# Design review: a minibinder against a Planctomycetota acyl-CoA thioesterase

Target, an acyl-CoA thioesterase from Planctomycetota (possibly a single domain): MTTTFITRRRVEFCETDLAGIVHFANFYRYMEQAEHEWFRSLGLKIHGTLPDGTVFGWPRVAASCSFRSPARYDDEIEVRVTVLRLTPRSLTTSYDFLLDKTVLATGEMKTAYCLIPIGGHLRSTDIPNEYAERLGEGTVQ

Starting binder, 81 residues: GDPPPALDDGWELTISLEFREDALQKYPEVMDAMMAFMEEVHKLLREGLTPEELEARFKAEFESSDFSPFVKKMSITVRRR

Modelled complex:
């Protein structure tokens, strides 16, 4: 599997407990942030409004994270994003969280392309061609 | 500051979530509830419990939380790596 995108985050104090250890929930936020940065690097919006007023988005359908070693205040964590699967309607990505050469945690997230029409309810639909092409051809950074 | 005992002994905590469809439109509420639940998980790891005790406590904490109504399926495991 080839890393599709690499970004970095510095741990802020508000993300940690009194001992300076990152609360586990923040890794799920880090995955979301990394996905958004990756979409941005491809020129893709993760959320928006179509000309007819329909809202589109990529809601998180599933997420998991395995925590092996703590991250601490002021650590600069490298986040490596890899595309595991791209189906007609969903995207599954993995996330490696590294401090230097140590893997602190690994995560996986499944998101789906969804629409919310004016006066309607959320439903999944086929990923637009533009998204599918760019997400399938993401580059390592 | 040492990591929680379960993580110090080559243990790995895995938390997996599948969200209910009707939760997908309530993203800010879901995130707030998830953060609160995960904060309790974080605190429990500091209590010196065995992996079996931790898994039982994590499940109980989840079931009583404001987060569980948004979740279709959850698993939390503590494993030796």
């Amino acid at each position: 599997m080839t890393t599709t995108f690499i970004t970095r985050r510095r741990v802020e104090f508000c993300e940690t407990d009194l001992a300076g250890i990152v609360h586990f929930a923040n890794f799920y936020r880090y995955m979301e942030q990394a996905e958004h940065e990756w979409f941005r690097s491809l020129g893709l919006k993760i959320h928006g409004t179509l000309p007819d007023g329909t809202v589109f988005g990529w809601p998180r359908v599933a997420a998991s994270c395995s925590f092996r070693s703590p991250a601490r205040y002021d650590d600069e964590i490298e986040v490596r994003v890899t595309v595991l699967r791209l189906t007609p309607r969903s995207l599954t990505t993995s996330y490696d969280f590294l401090l230097d050469k140590t893997v602190l945690a690994t995560g996986e997230m499944k998101t789906a392309y969804c629409l919310i029409p004016i006066g309607g309810h959320l439903r999944s639909t086929d990923i637009p061609n533009e998204y599918a092409e760019r997400l399938g051809e993401g580059t390592v950074q | 500051g040492d990591p929680p005992p379960a993580l110090d002994d080559g243990w790995e905590l895995t938390i997996s979530l599948e969200f209910r469809e009707d939760a997908l439109q309530k993203y800010p509420e879901v995130m707030d509830a998830m953060m609160a639940f995960m904060e309790e998980v974080h605190k429990l790891l500091r209590e010196g419990l065995t992996p079996e005790e931790l898994e039982a406590r994590f499940k109980a904490e989840f079931e009583s939380s404001d987060f569980s109504p948004f979740v279709k399926k959850m698993s939390i495991t503590v494993r030796r790596r």

The site combines a target strand spanning V61 to F67, a helix bearing F24, A25, Y28, R29 and E32, and loops holding D17, H23, P59, R60 and L122. The binder's first strand pairs with the target strand through backbone hydrogen bonds, while its first helix lies against the target helix.

All structures and binding effects here are computed, not measured. Substitutions are always in the binder, and each variant builds on the best design so far, called the baseline.

## 1. L7I/I15M

The binder receives L7I/I15M, and the predicted outcome is a decline. Binder residue 7, in a loop, leaves target F24 for F67, S69 and P70. On the strand, M15 keeps its backbone bonds but trades packing on target F67 for Y28. Either shift could be the cost, so the starting design remains the baseline.

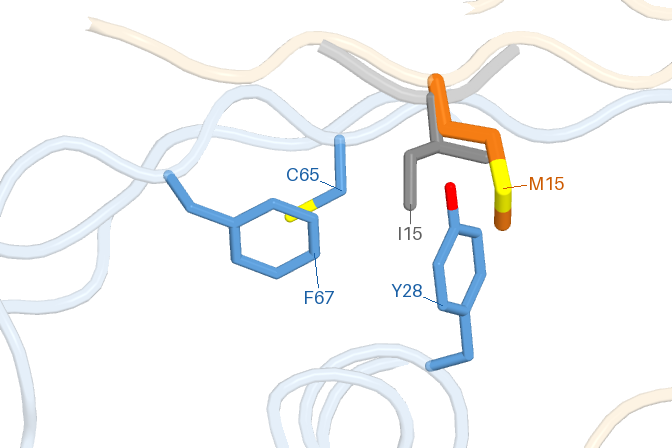
I15M near target Y28, C65 and F67, with the old side chain gray, the new one orange and target residues blue. Throughout, dashed lines are the polar contacts of just the one model drawn; only those that persist from model to model count as bonds in the text.

## 2. L13K/E21K/M38F

L13K/E21K/M38F leaves predicted binding about where it is. Binder K13 keeps its backbone pairing with target F67 but no longer packs against F24 or F67. The binder's K21 only grazes target L122, and its F38 covers target A25 and Y28 as methionine does. The variant is not carried forward.

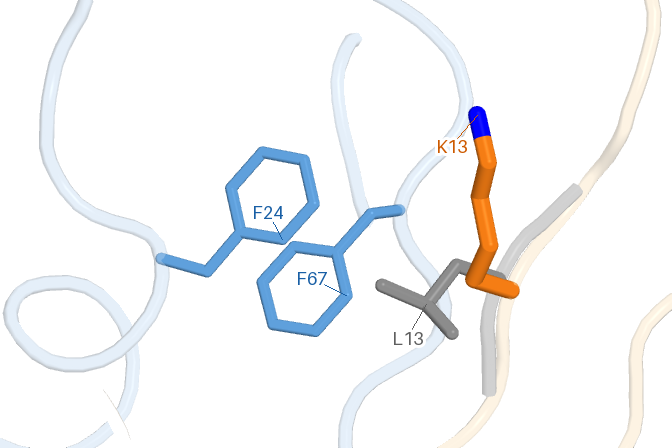
L13K beside target F24 and F67.

## 3. Y27D/M31F

With Y27D/M31F, binding is expected to increase over the baseline. Binder residue 27 gives up its hydrogen bond and packing with target E32. A turn along the helix, a methionine that hardly reaches target R60 becomes a phenylalanine resting on A25 and R29. The ring plausibly fills underused space, though its effect is not isolated. Both substitutions enter the baseline.

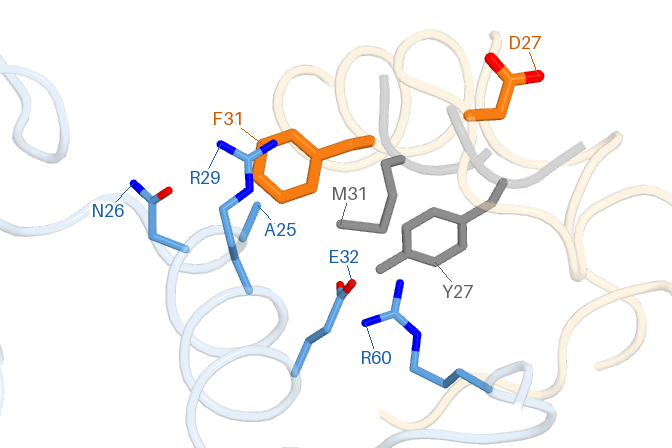
M31F and Y27D with target A25, N26, R29, E32 and R60.

## 4. L17F/M35L/L45Y

Carrying L17F/M35L/L45Y, the design is predicted to bind more strongly than the baseline. Binder L35 lies against target A25, Y28 and R29, whereas methionine meets H23 and A25. Binder F17 retains the backbone bond to target A63, and binder Y45 stays on target F24.

Nearby, binder F19 gains packing on target V61 and A63, and binder D27 on P59, suggesting a snugger overall fit. All three substitutions are kept. In this new baseline, binder D27 forms a salt bridge with target R60, and binder F31 sits against Y28, E32 and R60.

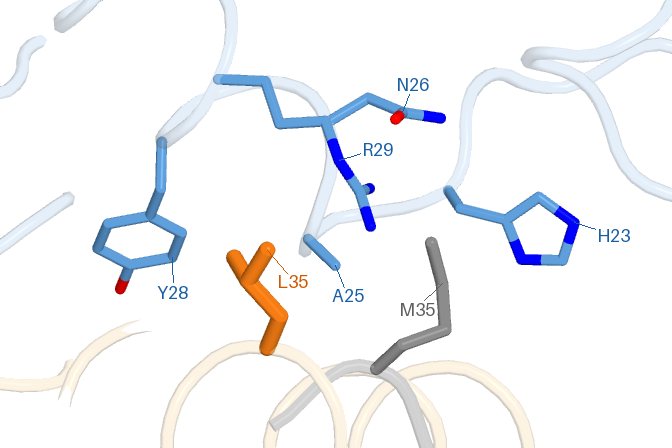
M35L among target H23, A25, N26, Y28 and R29.

## 5. S16V/L35F

In short, the prediction for S16V/L35F is much worse. Binder V16 adds strand packing on target S64, but binder F35 loses target Y28, and binder D27 slips off P59. A rigid ring may be too bulky where the helices meet. The baseline stands.

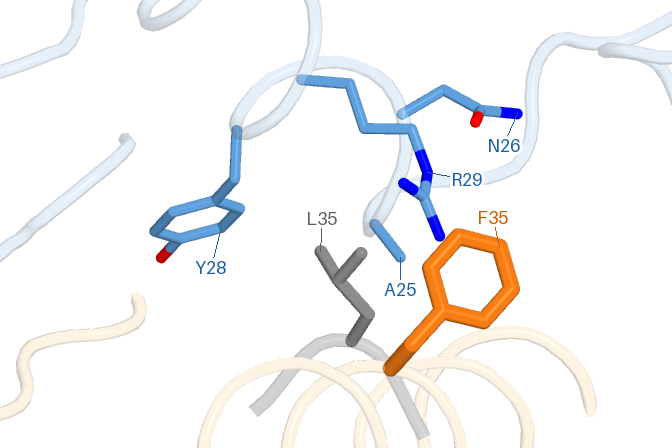
L35F with target A25, N26, Y28 and R29.

## 6. D27I/F31R

Introducing D27I/F31R brings a predicted decline. Binder I27 still touches target P59 but cannot reproduce the aspartate's salt bridge or hydrogen bond with R60. Binder R31 exchanges aromatic packing for a salt bridge to target E32, which also places it near the positive R29. The new charge pair apparently fails to repay these losses.

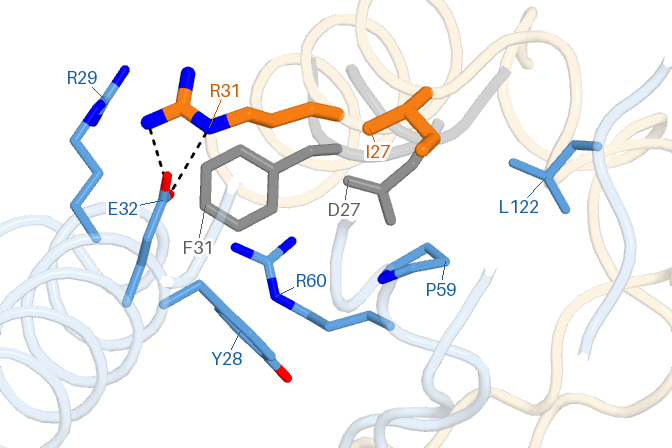
F31R and D27I with target Y28, R29, E32, P59, R60 and L122.

## 7. L24F/F31N

L24F/F31N pushes predicted binding downward. The binder's new loop phenylalanine meets the same target residues as leucine: P59, V61 and L122. Binder N31 hydrogen-bonds to target R60 but gives up the ring's packing, and binder D27 loses its hold on P59 and the R60 backbone. A small polar group seems a poor replacement for the ring.

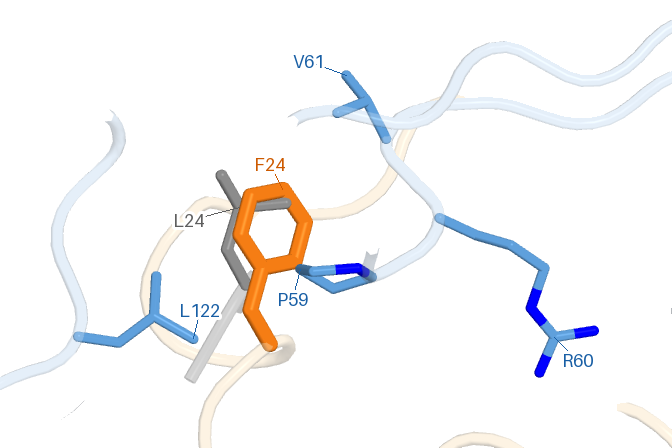
L24F against target P59, R60, V61 and L122.

## 8. D27P/H42V

With D27P/H42V, binding is expected to fall far below the baseline. Binder P27 makes no lasting contact, and proline can distort a helix. Binder V42 still touches target F24 but loses histidine's packing on H23 and its hydrogen bonds to D17 and the F24 backbone. Both ends of the binder helix thus lose polar anchors, which likely explains the size of the drop.

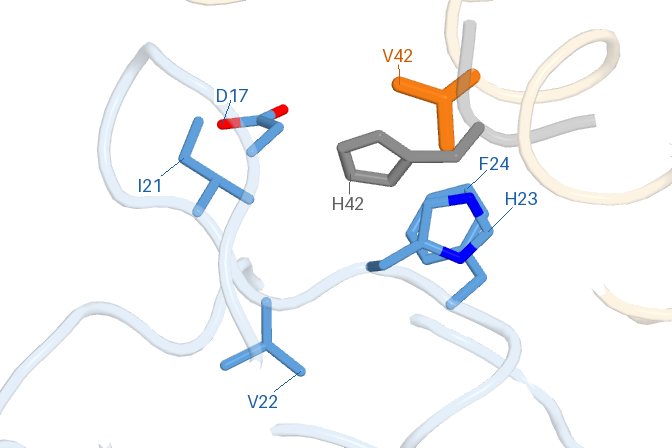
H42V near target D17, I21, V22, H23 and F24.

## 9. F17M/L24G/L35V

Carrying F17M/L24G/L35V, the design is predicted to be a far weaker binder. Binder M17 adds packing on target Y28 and A63. However, binder G24 has no side chain to cover target P59, V61 and L122, and the shorter binder V35 reaches only A25. The lost hydrophobic bulk is the likeliest cause.

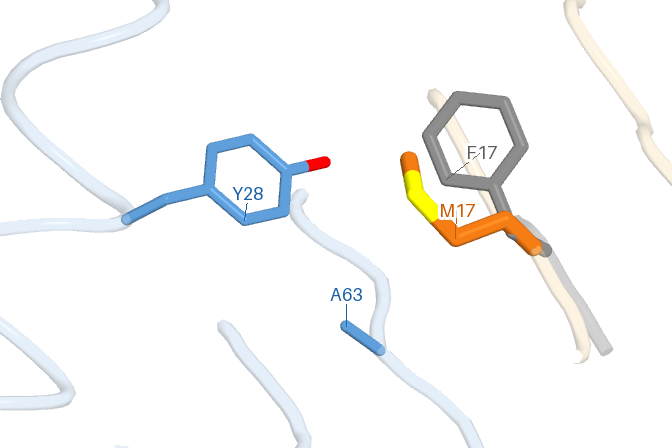
F17M beside target Y28 and A63.

## 10. D2N/A6D

In a word, the prediction for D2N/A6D is neutral. Both positions lie in the binder's N-terminal loop and have no persistent target contact before or after, so their charge probably matters little. The baseline is retained.

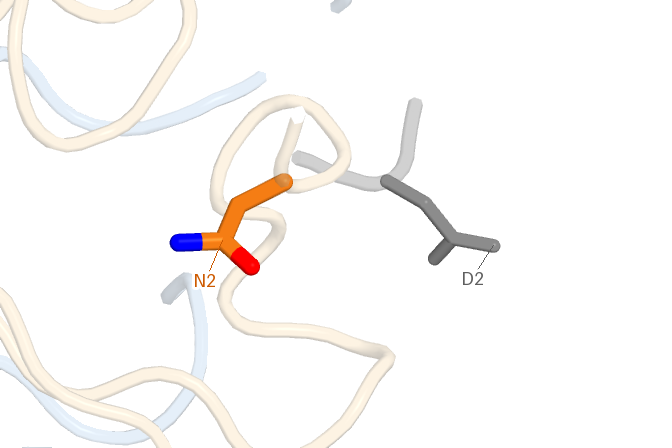
D2N, with the old binder laid onto the new pose and no target residue close enough to draw.

## 11. L13V/F31Y/Y45R

The binder takes L13V/F31Y/Y45R, and the modelled result is a decline. Binder V13 loses packing on target F24 and F67, while binder R45 moves from F24 to I21. Binder Y31 hydrogen-bonds to the target Y28 backbone and packs against R60 and M109 instead of Y28, E32 and R60. Uncovering target F24 may contribute, although variant 2 tolerates the same loss at position 13.

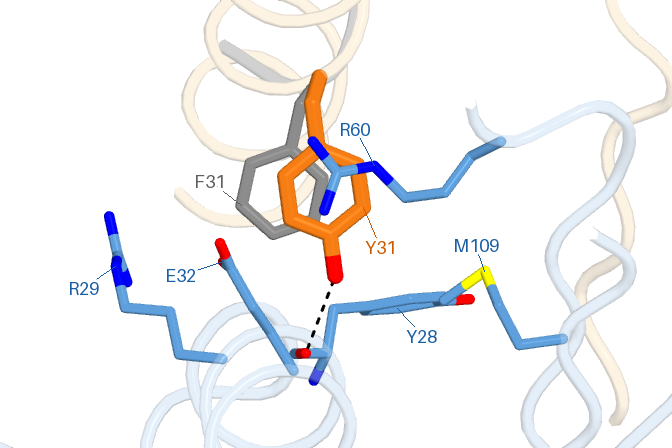
F31Y with target Y28, R29, E32, R60 and M109.

## 12. I15W/M38F/Y45P

I15W/M38F/Y45P drives predicted binding sharply downward. Binder W15 gains packing on target F67, while binder residues 13 and 38 lose it. Binder P45 abandons target F24 and may disrupt the helix. Since M38F appears in the neutral variant 2, the proline or the bulky tryptophan is more suspect, though the baseline has since changed.

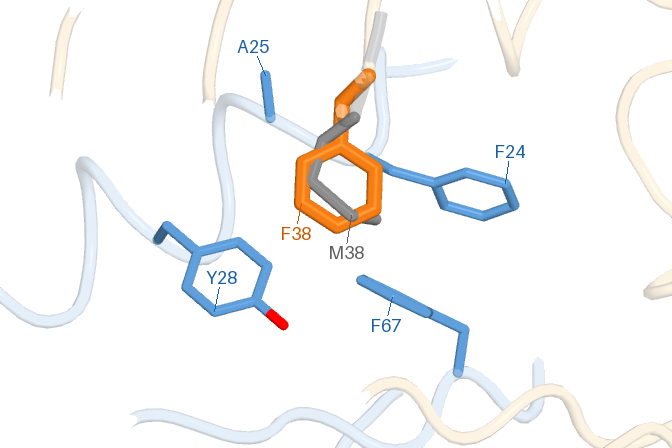
M38F against target F24, A25, Y28 and F67.

## 13. L24F/F31I

With L24F/F31I, binding is expected to drop well below the baseline. The binder's loop phenylalanine adds contact with target R60, but binder I31 keeps only R60, losing Y28 and E32. Variant 7 shares L24F and declines less, suggesting that hydrophobicity alone is insufficient at position 31. Both variants pull binder D27 away from target P59.

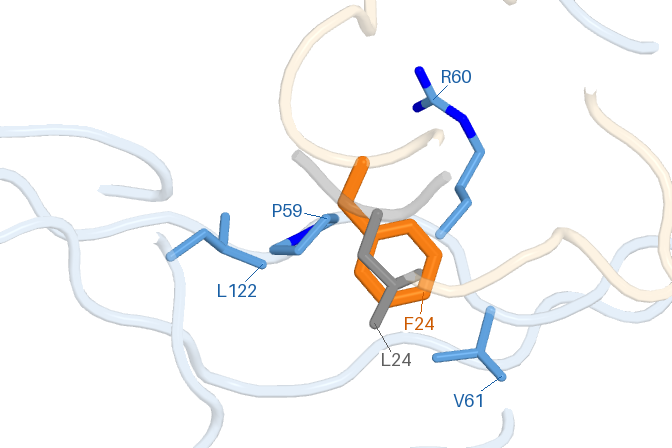
L24F with target P59, R60, V61 and L122.

## 14. E12D/Q25F/D27E

Carrying E12D/Q25F/D27E, the design is predicted to be a weaker binder than the baseline. The shorter binder D12 keeps the salt bridge to target R68 but loses packing on S66 and R68. Binder F25 adds target H121, and binder E27 preserves the aspartate's contacts. Packing also thins at binder L24 and L35, so the contacts single out no one cause.

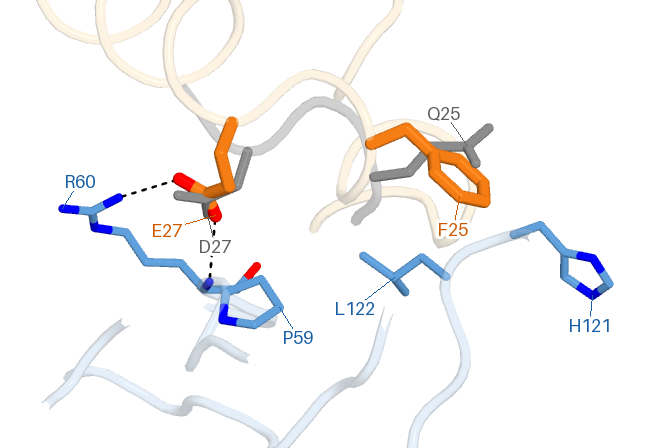
D27E and Q25F near target P59, R60, H121 and L122.

## 15. G1S/E47K

The prediction for G1S/E47K comes down to neutral. The binder's first residue loses only a glancing touch on target A19, and helix position 47 stays clear of the target with either charge. Neither substitution is adopted.

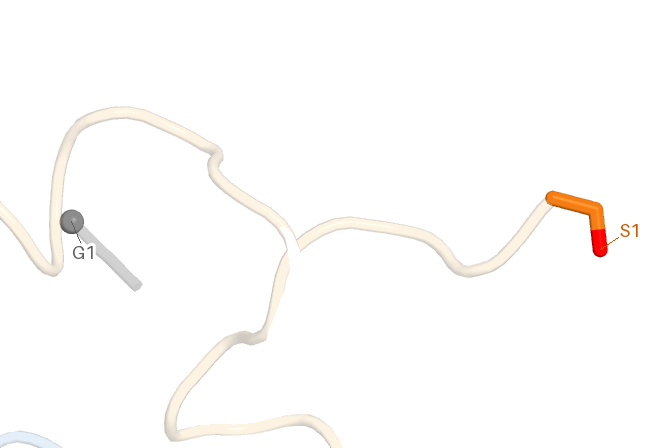
G1S, with the old binder superposed on the new pose and no target residue near enough to show.

## 16. P3E/A33E

Introducing P3E/A33E produces essentially no predicted change. Neither binder position, one in the loop and one in the helix, holds a steady target contact before or after. Contacts elsewhere shuffle without net effect, and the baseline stays.

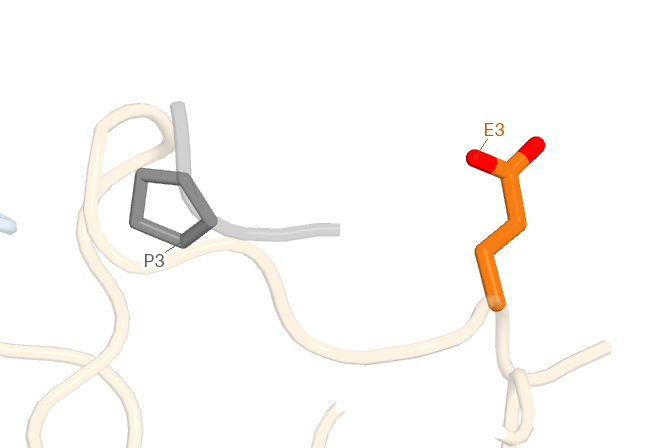
P3E, with the old binder overlaid on the new pose and no target residue within drawing range.

## 17. G1I/F17G/F19K

G1I/F17G/F19K moves predicted binding downward. Binder I1 is off the interface, and binder G17 and K19 keep their backbone pairing. K19 adds a hydrogen bond to the target R60 backbone but loses the ring's packing across R60 to A63. That loss, perhaps with a more flexible strand from glycine, could explain the decline.

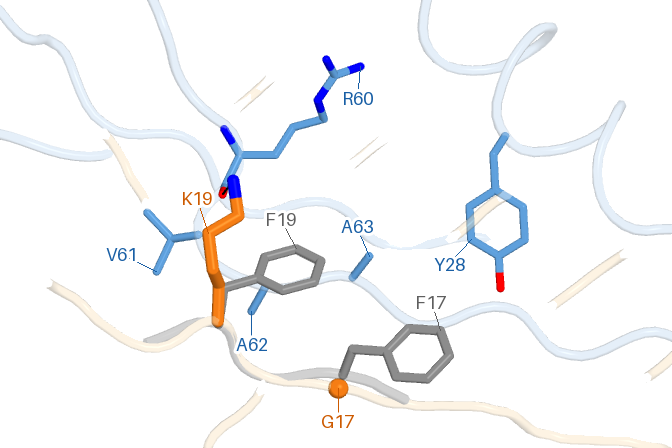
F19K and F17G with target Y28, R60, V61, A62 and A63.

## 18. E39Q/H42K

With E39Q/H42K, binding is expected to decrease steeply from the baseline. Binder Q39 loses the hydrogen bond to target H23 and packing on A25. Binder K42 forms a salt bridge with target D17 but gives up histidine's contacts with H23 and F24. Together with variant 8, this suggests that position 42 benefits from combining ring packing with hydrogen bonding.

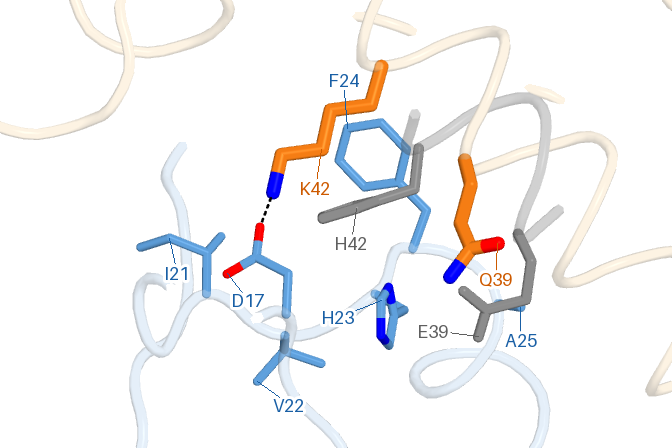
H42K and E39Q with target D17, I21, V22, H23, F24 and A25.

## What this target wants from a binder

The best design is variant 4, which carries Y27D/M31F and L17F/M35L/L45Y and is predicted to bind far better than the start.

Final sequence: GDPPPALDDGWELTISFEFREDALQKDPEVFDAMLAFMEEVHKLYREGLTPEELEARFKAEFESSDFSPFVKKMSITVRRR

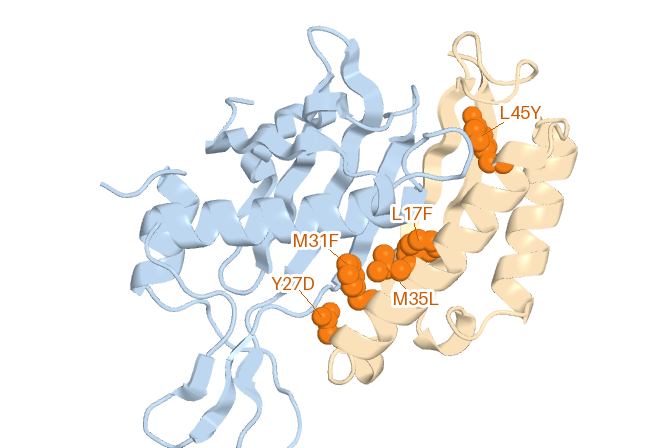
The final complex, with the target pale blue, the binder pale orange and side chains that differ from the start as orange spheres.

Because every variant combines substitutions, individual preferences are inferences. The predictions favor a binder strand that pairs through positions 13, 15, 17 and 19 with target F67, C65, A63 and V61. They favor phenylalanine at binder position 19 and leucine at 24 to cover the hydrophobic patch around target V61.

Along the binder helix, they favor phenylalanine at 31 and leucine at 35 against target Y28, with M38 and Y45 covering target F24. Polar anchors flank this core: binder D27 meets target R60, binder E39 meets H23, and binder H42 meets D17 and the F24 backbone. On the strand, binder E12 pairs with target R68.

The predictions disfavor proline in the binder helix, glycine at 17 or 24, a ring or a shorter side chain at 35, and trading packing at 19, 31 or 42 for a polar bond. The changes tried at binder positions 1, 2, 3, 6, 33 and 47 offer no predicted gain.